The site on small ribosomal subunit protein uS5 from Anaplasma marginale poses a problem of mixed chemistry. Exposed strand backbone runs beside leucine and valine side chains, with arginines and glutamates around them, so a binder meets polar, greasy and charged surfaces in close succession. The structures and binding effects described here, however plausible, are predictions and not measurements.

Target sequence: MSVDKKPRAAHDSHDLSELLVSVRRVSKVVKGGRRFSFSVLVVVGDEKGRVGCGMGKHAEVSEAKIKAVNAAKKSMIRVYLRESRTLHHDVEAKFCASRVVLRSARVGTGIIAGGSVRAVFEVLGVQDVVAKIIGSSNPHSVIYAVFAAFKNMLSPKQVAGKRSRKVGEVIENR

Starting design, a helical minibinder of 64 residues: DEDQEDAEAIANLYVEFRAKYPGNERLQAVQMRNLYGALRGQFGMSREEADALMRERYAKYLAQ

Modelled complex:
């Protein structure tokens, strides 16, 4: 339990890796007719356990990217990696119509993940992981589900102290 | 037209990425794949057409 408010690092002086996960052209109805804009989803990370994601919209794709990168930097979180290469434990989460299941993996497995999720692990610095997407493969839903899963992850200290984690299984017919 | 201009703008994002990360072939490959998906999915380009566009825009960048 932490009550401290830590200032969020607005910009890192280190080089962050910034990957565009999704670029979509969307139409909008405006005064005088129809116009296009771009929606860009990016992931950023330091390849050392910090990762963030963000979205931006703008009439010009380069401006949408800038907005998305800025949003991603403000949302960065720390993911504690085992041996600086994989996850400490398996985890899953849902977001909208997407559910992701992330599993730690042995040395040499590599990143076994769909393209959008692969981008997250690449900038995070994971070397060995298996990820499965259940339901929608929409990049926005999938990426936010991955980040929800990361927020469910326990630190190494919490893992060592965790004793009776209830299996989050619901066996009901609706 | 607008489709051509927008496709070129997306290809330019790859050029900018490659210029920013010139020694990182692994990230370049991931970025290429994601942007290729956009060109195919929204502009109906074949893989060969998207590759050609990205190479053309990169060649123009180098000629500046």
């Amino acid at each position: 339990m932490s009550v401290d408010k830590k200032p969020r690092a607005a910009h890192d002086s280190h080089d962050l890796s910034e990957l565009l996960v999704s670029v979509r052209r969307v139409s909008k109805v405006v005064k005088g007719g129809r116009r296009f804009s771009f929606s860009v989803l990016v992931v950023v990370g330091d390849e050392k356990g910090r990762v963030g994601c963000g979205m931006g919209k703008h009439a010009e794709v380069s401006e949408a990217k800038i907005k998305a990168v800025n949003a991603a930097k403000k949302s960065m979180i720390r993911v504690y990696l085992r041996e600086s290469r994989t996850l400490h434990h398996d985890v899953e989460a849902k977001f909208c119509a997407s559910r992701v299941v992330l599993r730690s993996a042995r040395v040499g497995t590599g990143i076994i993940a769909g393209g959008s999720v692969r981008a997250v692990f690449e900038v995070l610095g994971v070397q060995d992981v298996v990820a499965k997407i259940i339901g929608s493969s929409n990049p926005h839903s999938v990426i936010y589900a991955v980040f929800a899963a990361f927020k469910n992850m326990l630190s190494p200290k919490q893992v060592a102290g965790k004793r009776s984690r209830k299996v989050g299984e619901v066996i009901e017919n609706r | 037209d607008e489709d051509q201009e927008d496709a070129e703008a997306i290809a330019n994002l790859y050029v900018e990425f490659r210029a920013k990360y010139p020694g990182n072939e692994r990230l370049q490959a991931v970025q290429m794949r994601n942007l290729y998906g956009a060109l195919r999915g929204q502009f109906g380009m074949s893989r060969e057409e998207a590759d050609a566009l990205m190479r053309e825009r990169y060649a123009k960048y180098l000629a500046q």

Each mutant is built on and compared with the baseline, the best design so far.

## Mutant 1: position 6

Leucine in place of Asp6 is predicted to be unfavorable for binding. Both side chains lie against target Arg25 and Phe38 from the binder's first helix, but only aspartate forms a salt bridge with the arginine. Losing that charge pair probably contributes, and Asp6 stays.

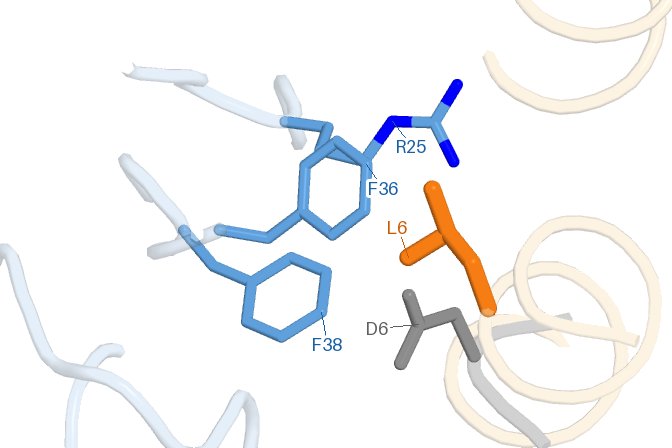
Leucine (orange) in place of Asp6 (gray), with target Arg25, Phe36 and Phe38 in blue. Dashes in these pictures mark polar contacts in a single prediction; the text counts only contacts that most of the models share.

## Mutant 2: position 31

In the predictions, asparagine in place of Gln31 appears to compromise binding severely. From the second helix, glutamine touches target Leu19 and Leu20 and hydrogen-bonds to the Leu20 backbone. The shorter amide keeps the bond but loses the Leu20 packing, and several other contacts shift. Reaching that backbone with less length may pull the binder out of position.

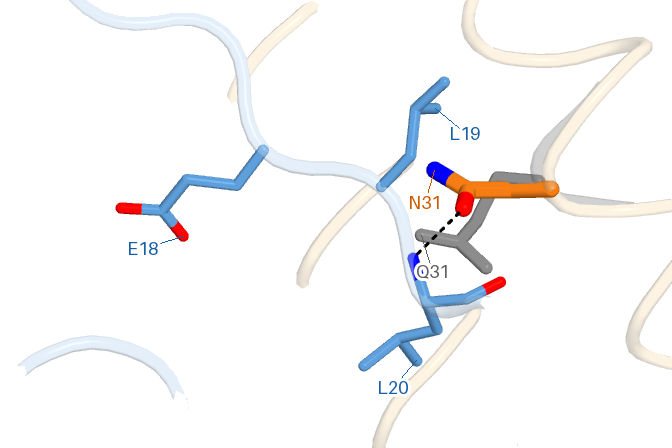
Asparagine in place of Gln31, beside target Glu18, Leu19 and Leu20.

## Mutant 3: positions 6 and 31

Against the target, the mutant with methionine in place of Asp6 and leucine in place of Gln31 is expected to perform on par with the baseline. The salt bridge to target Arg25 and the bond to the target Leu20 backbone disappear, while both positions keep their packing partners. Added hydrophobic burial may offset the polar losses. Neither substitution is carried forward.

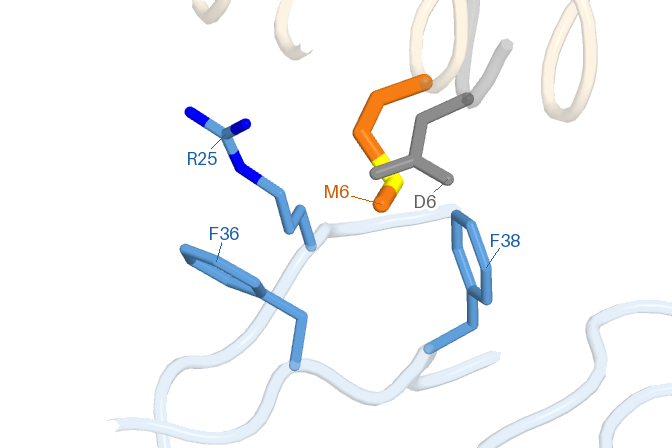
Methionine in place of Asp6, beside target Arg25, Phe36 and Phe38.

## Mutant 4: positions 16 and 21

With tryptophan in place of Glu16 and serine in place of Tyr21, the modelled interaction loses strength against the baseline. Tryptophan rests on target Ser62, whereas glutamate only grazes target Lys65. In the binder's loop, serine gives up tyrosine's hydrogen bonds to the target backbone at Leu16 and Glu18, along with its contact with Ser17. Either substitution could be responsible, and both are dropped.

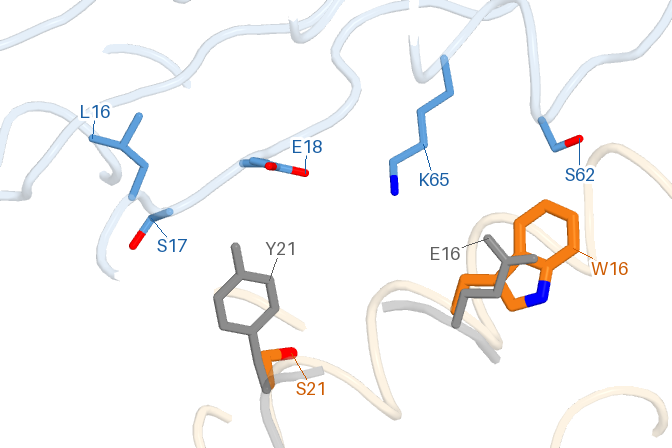
Serine in place of Tyr21 and tryptophan in place of Glu16, with target Leu16, Ser17, Glu18, Ser62 and Lys65.

## Mutant 5: positions 30 and 42

With leucine in place of Val30 and asparagine in place of Gln42, the binder is predicted to hold the target more tightly. Leucine keeps valine's contacts with target Leu19, Ala119 and Glu122 and extends to Arg118. Asparagine preserves the bonds to the target backbone at Val23 and Arg25 and adds packing against Arg25. Either second-helix position may fit more snugly, and the pair enters the baseline together.

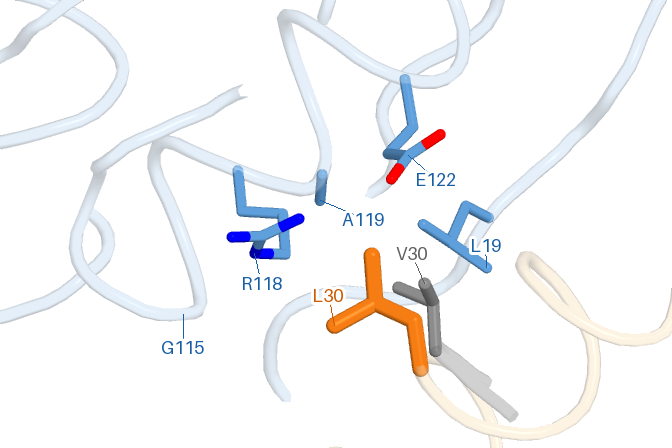
Leucine in place of Val30, among target Leu19, Arg118, Ala119 and Glu122.

## Mutant 6: position 17

Histidine in place of Phe17 is computed to be favorable for binding. Phenylalanine leans on target Leu19 from the first helix, whereas histidine hydrogen-bonds to the backbone of target Glu18. A ring that can satisfy an exposed backbone group seems to suit this spot better than a purely greasy one. His17 is carried forward.

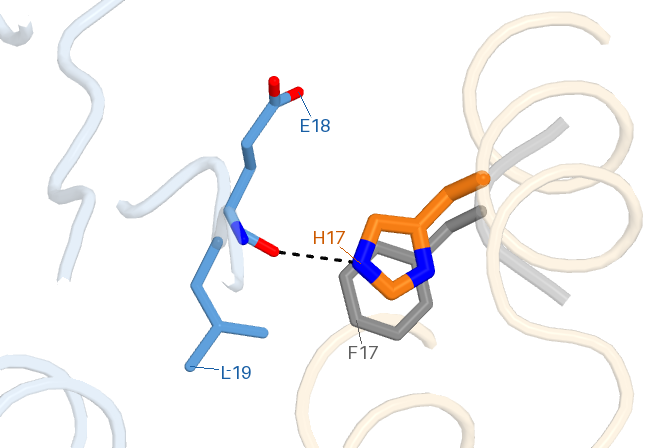
Histidine in place of Phe17, beside target Glu18 and Leu19.

## Mutant 7: positions 10 and 43

As modelled, phenylalanine in place of Ile10 with aspartate in place of Phe43 appears to weaken binding greatly. Position 10 still touches target Val23, but aspartate abandons the contact that Phe43 makes with target Arg25. Binder Asp3 also loses its salt bridge to that arginine, and binder Asp6 its packing there. The pair seems to disrupt the cluster around Arg25 and is set aside.

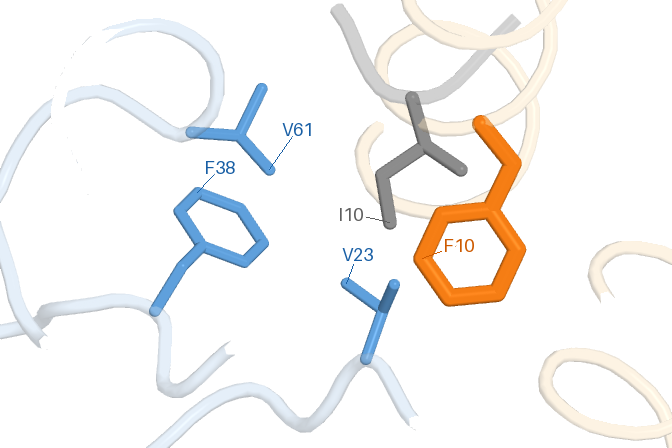
Phenylalanine in place of Ile10, near target Val23, Phe38 and Val61.

## Mutant 8: positions 27 and 30

The mutant with isoleucine in place of Leu27 and lysine in place of Leu30 is predicted to perform far worse than the baseline. Isoleucine only brushes target Ser17 and Leu19, where leucine sits firmly. Lysine gains a salt bridge to target Glu122 while binder Arg26 loses its own. The new charge may merely displace an existing partner as the packing loosens, so both leucines stay.

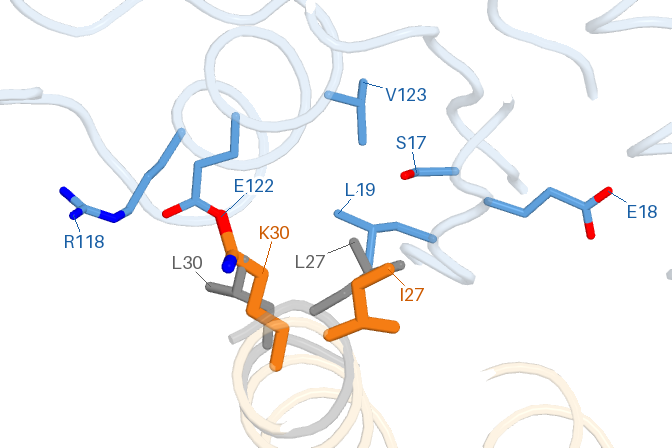
Lysine in place of Leu30 and isoleucine in place of Leu27, with target Ser17, Leu19, Arg118 and Glu122.

## Mutant 9: positions 9 and 34

With arginine in place of Ala9 and leucine in place of Asn34, the computed interaction keeps the strength of the baseline. Position 9 hardly reaches target Val61 with either side chain. Position 34 exchanges a hydrogen bond to the target Leu20 backbone for contact with target Gly115, possibly an even trade. The baseline is unchanged.

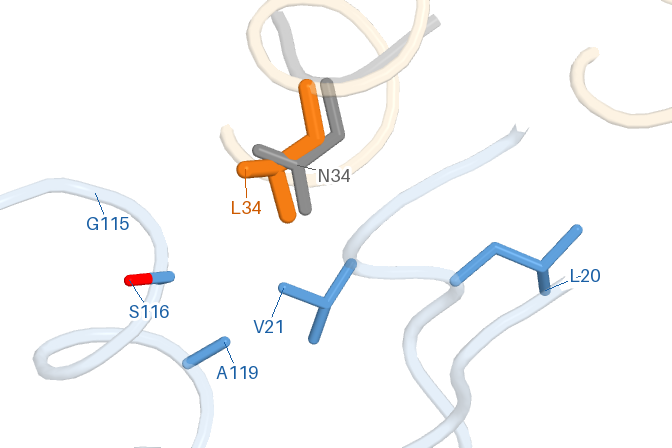
Leucine in place of Asn34, near target Leu20, Val21 and Gly115.

## Mutant 10: position 9

With only arginine in place of Ala9, the design is expected to bind much like the baseline. The arginine skims target Glu60 and Val61 without forming a salt bridge, and it is not kept. Its neutrality suggests that leucine at binder position 34 is also roughly neutral in the preceding mutant.

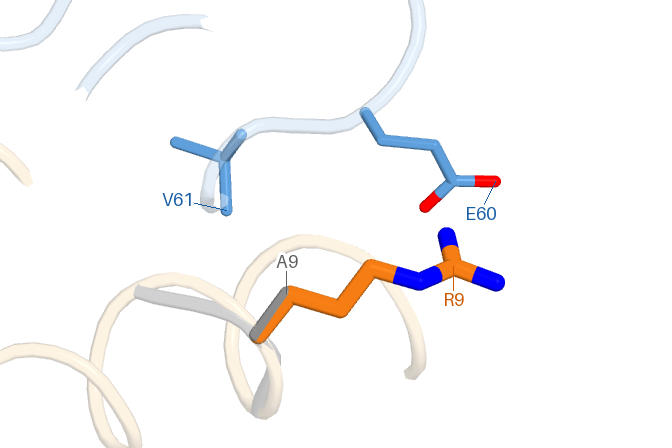
Arginine in place of Ala9, near target Glu60 and Val61.

## Mutant 11: positions 5 and 17

Arginine in place of Glu5, combined with phenylalanine in place of His17, is predicted to be unfavorable for binding. Position 5 has no lasting contact with the target in either form. Phenylalanine returns to target Leu19 and forfeits the bond to the target Glu18 backbone. This agrees with the earlier preference for histidine, which stays, although the charge reversal may also contribute.

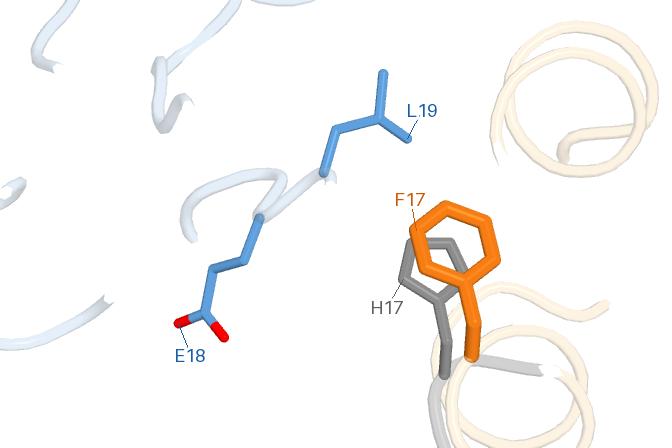
Phenylalanine in place of His17, beside target Glu18 and Leu19.

## Mutant 12: positions 26 and 27

In the models, tyrosine in place of Arg26 with methionine in place of Leu27 appears to compromise binding. Tyrosine removes a positive charge near target Arg118 and hydrogen-bonds to both it and target Glu122, but sacrifices the Glu122 salt bridge. Methionine holds target Leu19 and lets go of Ser17. The new bonds apparently fail to cover these losses, and neither substitution is kept.

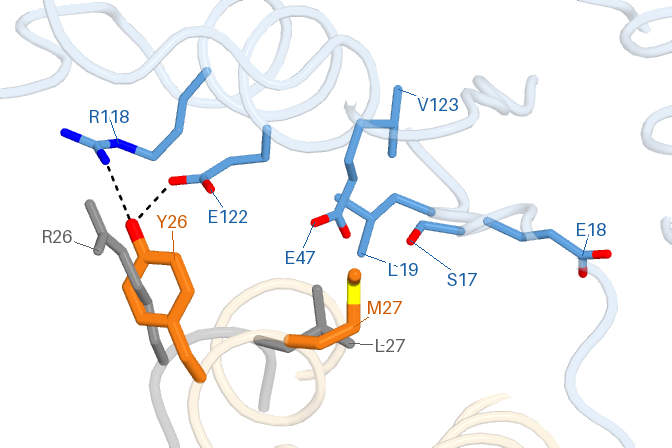
Methionine in place of Leu27 and tyrosine in place of Arg26, with target Ser17, Leu19, Arg118 and Glu122.

## Mutant 13: positions 34 and 36

Against the target, the mutant with leucine in place of Asn34 and arginine in place of Tyr36 is computed to outperform the baseline. Leucine again gives up the bond to the target Leu20 backbone, this time settling on target Val21. Neither residue at position 36 steadily touches the target. Since Leu34 looks neutral alongside Arg9, the contacts do not clearly explain the gain. Both substitutions join the baseline.

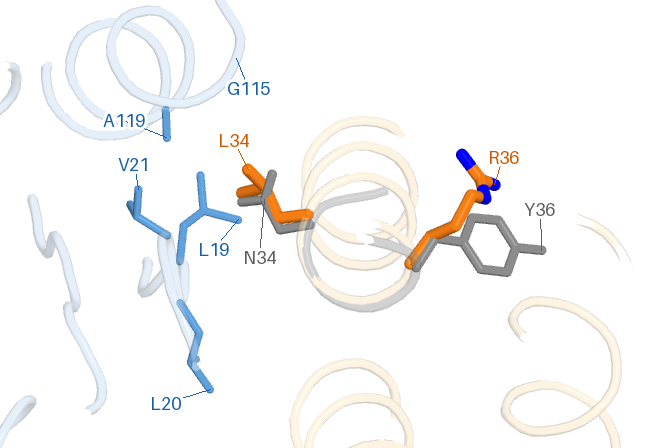
Leucine in place of Asn34 and arginine in place of Tyr36, with target Leu20, Val21 and Gly115.

## Mutant 14: positions 27 and 30

With tryptophan in place of Leu27 and glutamine in place of Leu30, the predicted interaction is weaker than the baseline's. Tryptophan adds contacts with target Glu47 and Glu122, including a hydrogen bond to the latter. Glutamine, however, scarcely engages leucine's patch of target Leu19, Arg118, Ala119 and Glu122, and binder His17 loses its backbone bond. Poorer filling or crowding by the large ring could explain the result, and the leucines remain.

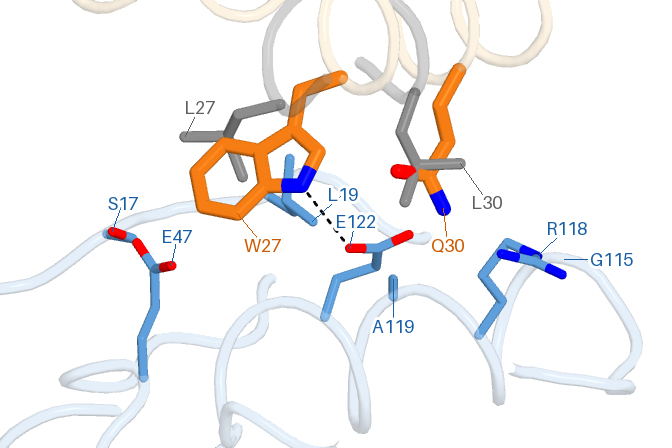
Tryptophan in place of Leu27 and glutamine in place of Leu30, with target Leu19, Glu47, Ala119 and Glu122.

## Mutant 15: positions 3 and 21

With tryptophan in place of Asp3 and serine in place of Tyr21, the design is expected to bind about as tightly as the baseline. Position 3 loses its salt bridge to target Arg25, and serine again drops the bonds to the target backbone at Leu16 and Glu18. The contacts do not explain this tolerance, which cautions against blaming serine alone in mutant 4. Neither substitution is adopted.

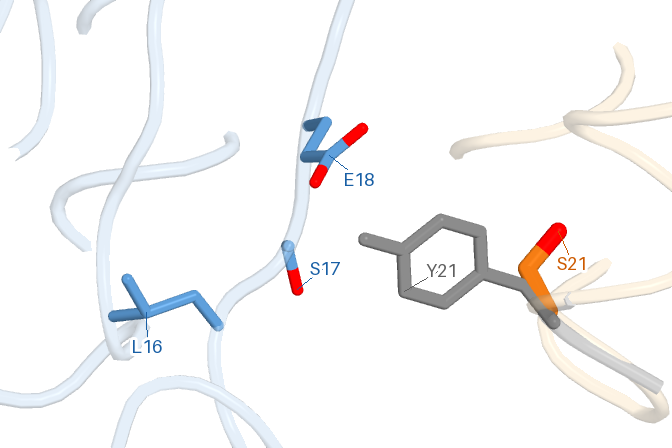
Serine in place of Tyr21, beside target Leu16, Ser17 and Glu18.

## The final design and the target's preferences

The best design is mutant 13, predicted to bind far better than the start. It carries His17, Leu30, Leu34, Arg36 and Asn42.

Final sequence: DEDQEDAEAIANLYVEHRAKYPGNERLQALQMRLLRGALRGNFGMSREEADALMRERYAKYLAQ

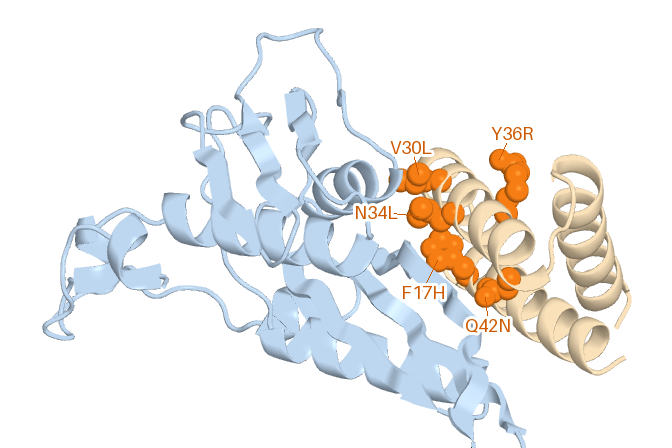
The final complex, with the target pale blue, the binder pale orange and side chains that differ from the start as orange spheres.

The predictions favor polar side chains that meet the target's exposed strand backbone: binder His17 at target Glu18, Gln31 at target Leu20, and Asn42 at target Val23 and Arg25. Histidine has the clearest individual support. Binder Tyr21 also bonds to the backbone, though it is dispensable in one pairing.

Beside these bonds, the models favor leucines at binder positions 27 and 30 over target Leu19 and its neighbors, with weaker evidence for Leu34 on target Val21. They also favor binder Asp6 and Phe43 around target Arg25, and binder Arg26 paired with target Glu122.

The predictions argue against shortening binder Gln31 to asparagine or placing leucine at position 6, although hydrophobic residues at both positions together can break even. Paired substitutions also disfavor lysine or glutamine at 30, reshaping Leu27, and phenylalanine at 10 with aspartate at 43, though their individual costs remain unresolved.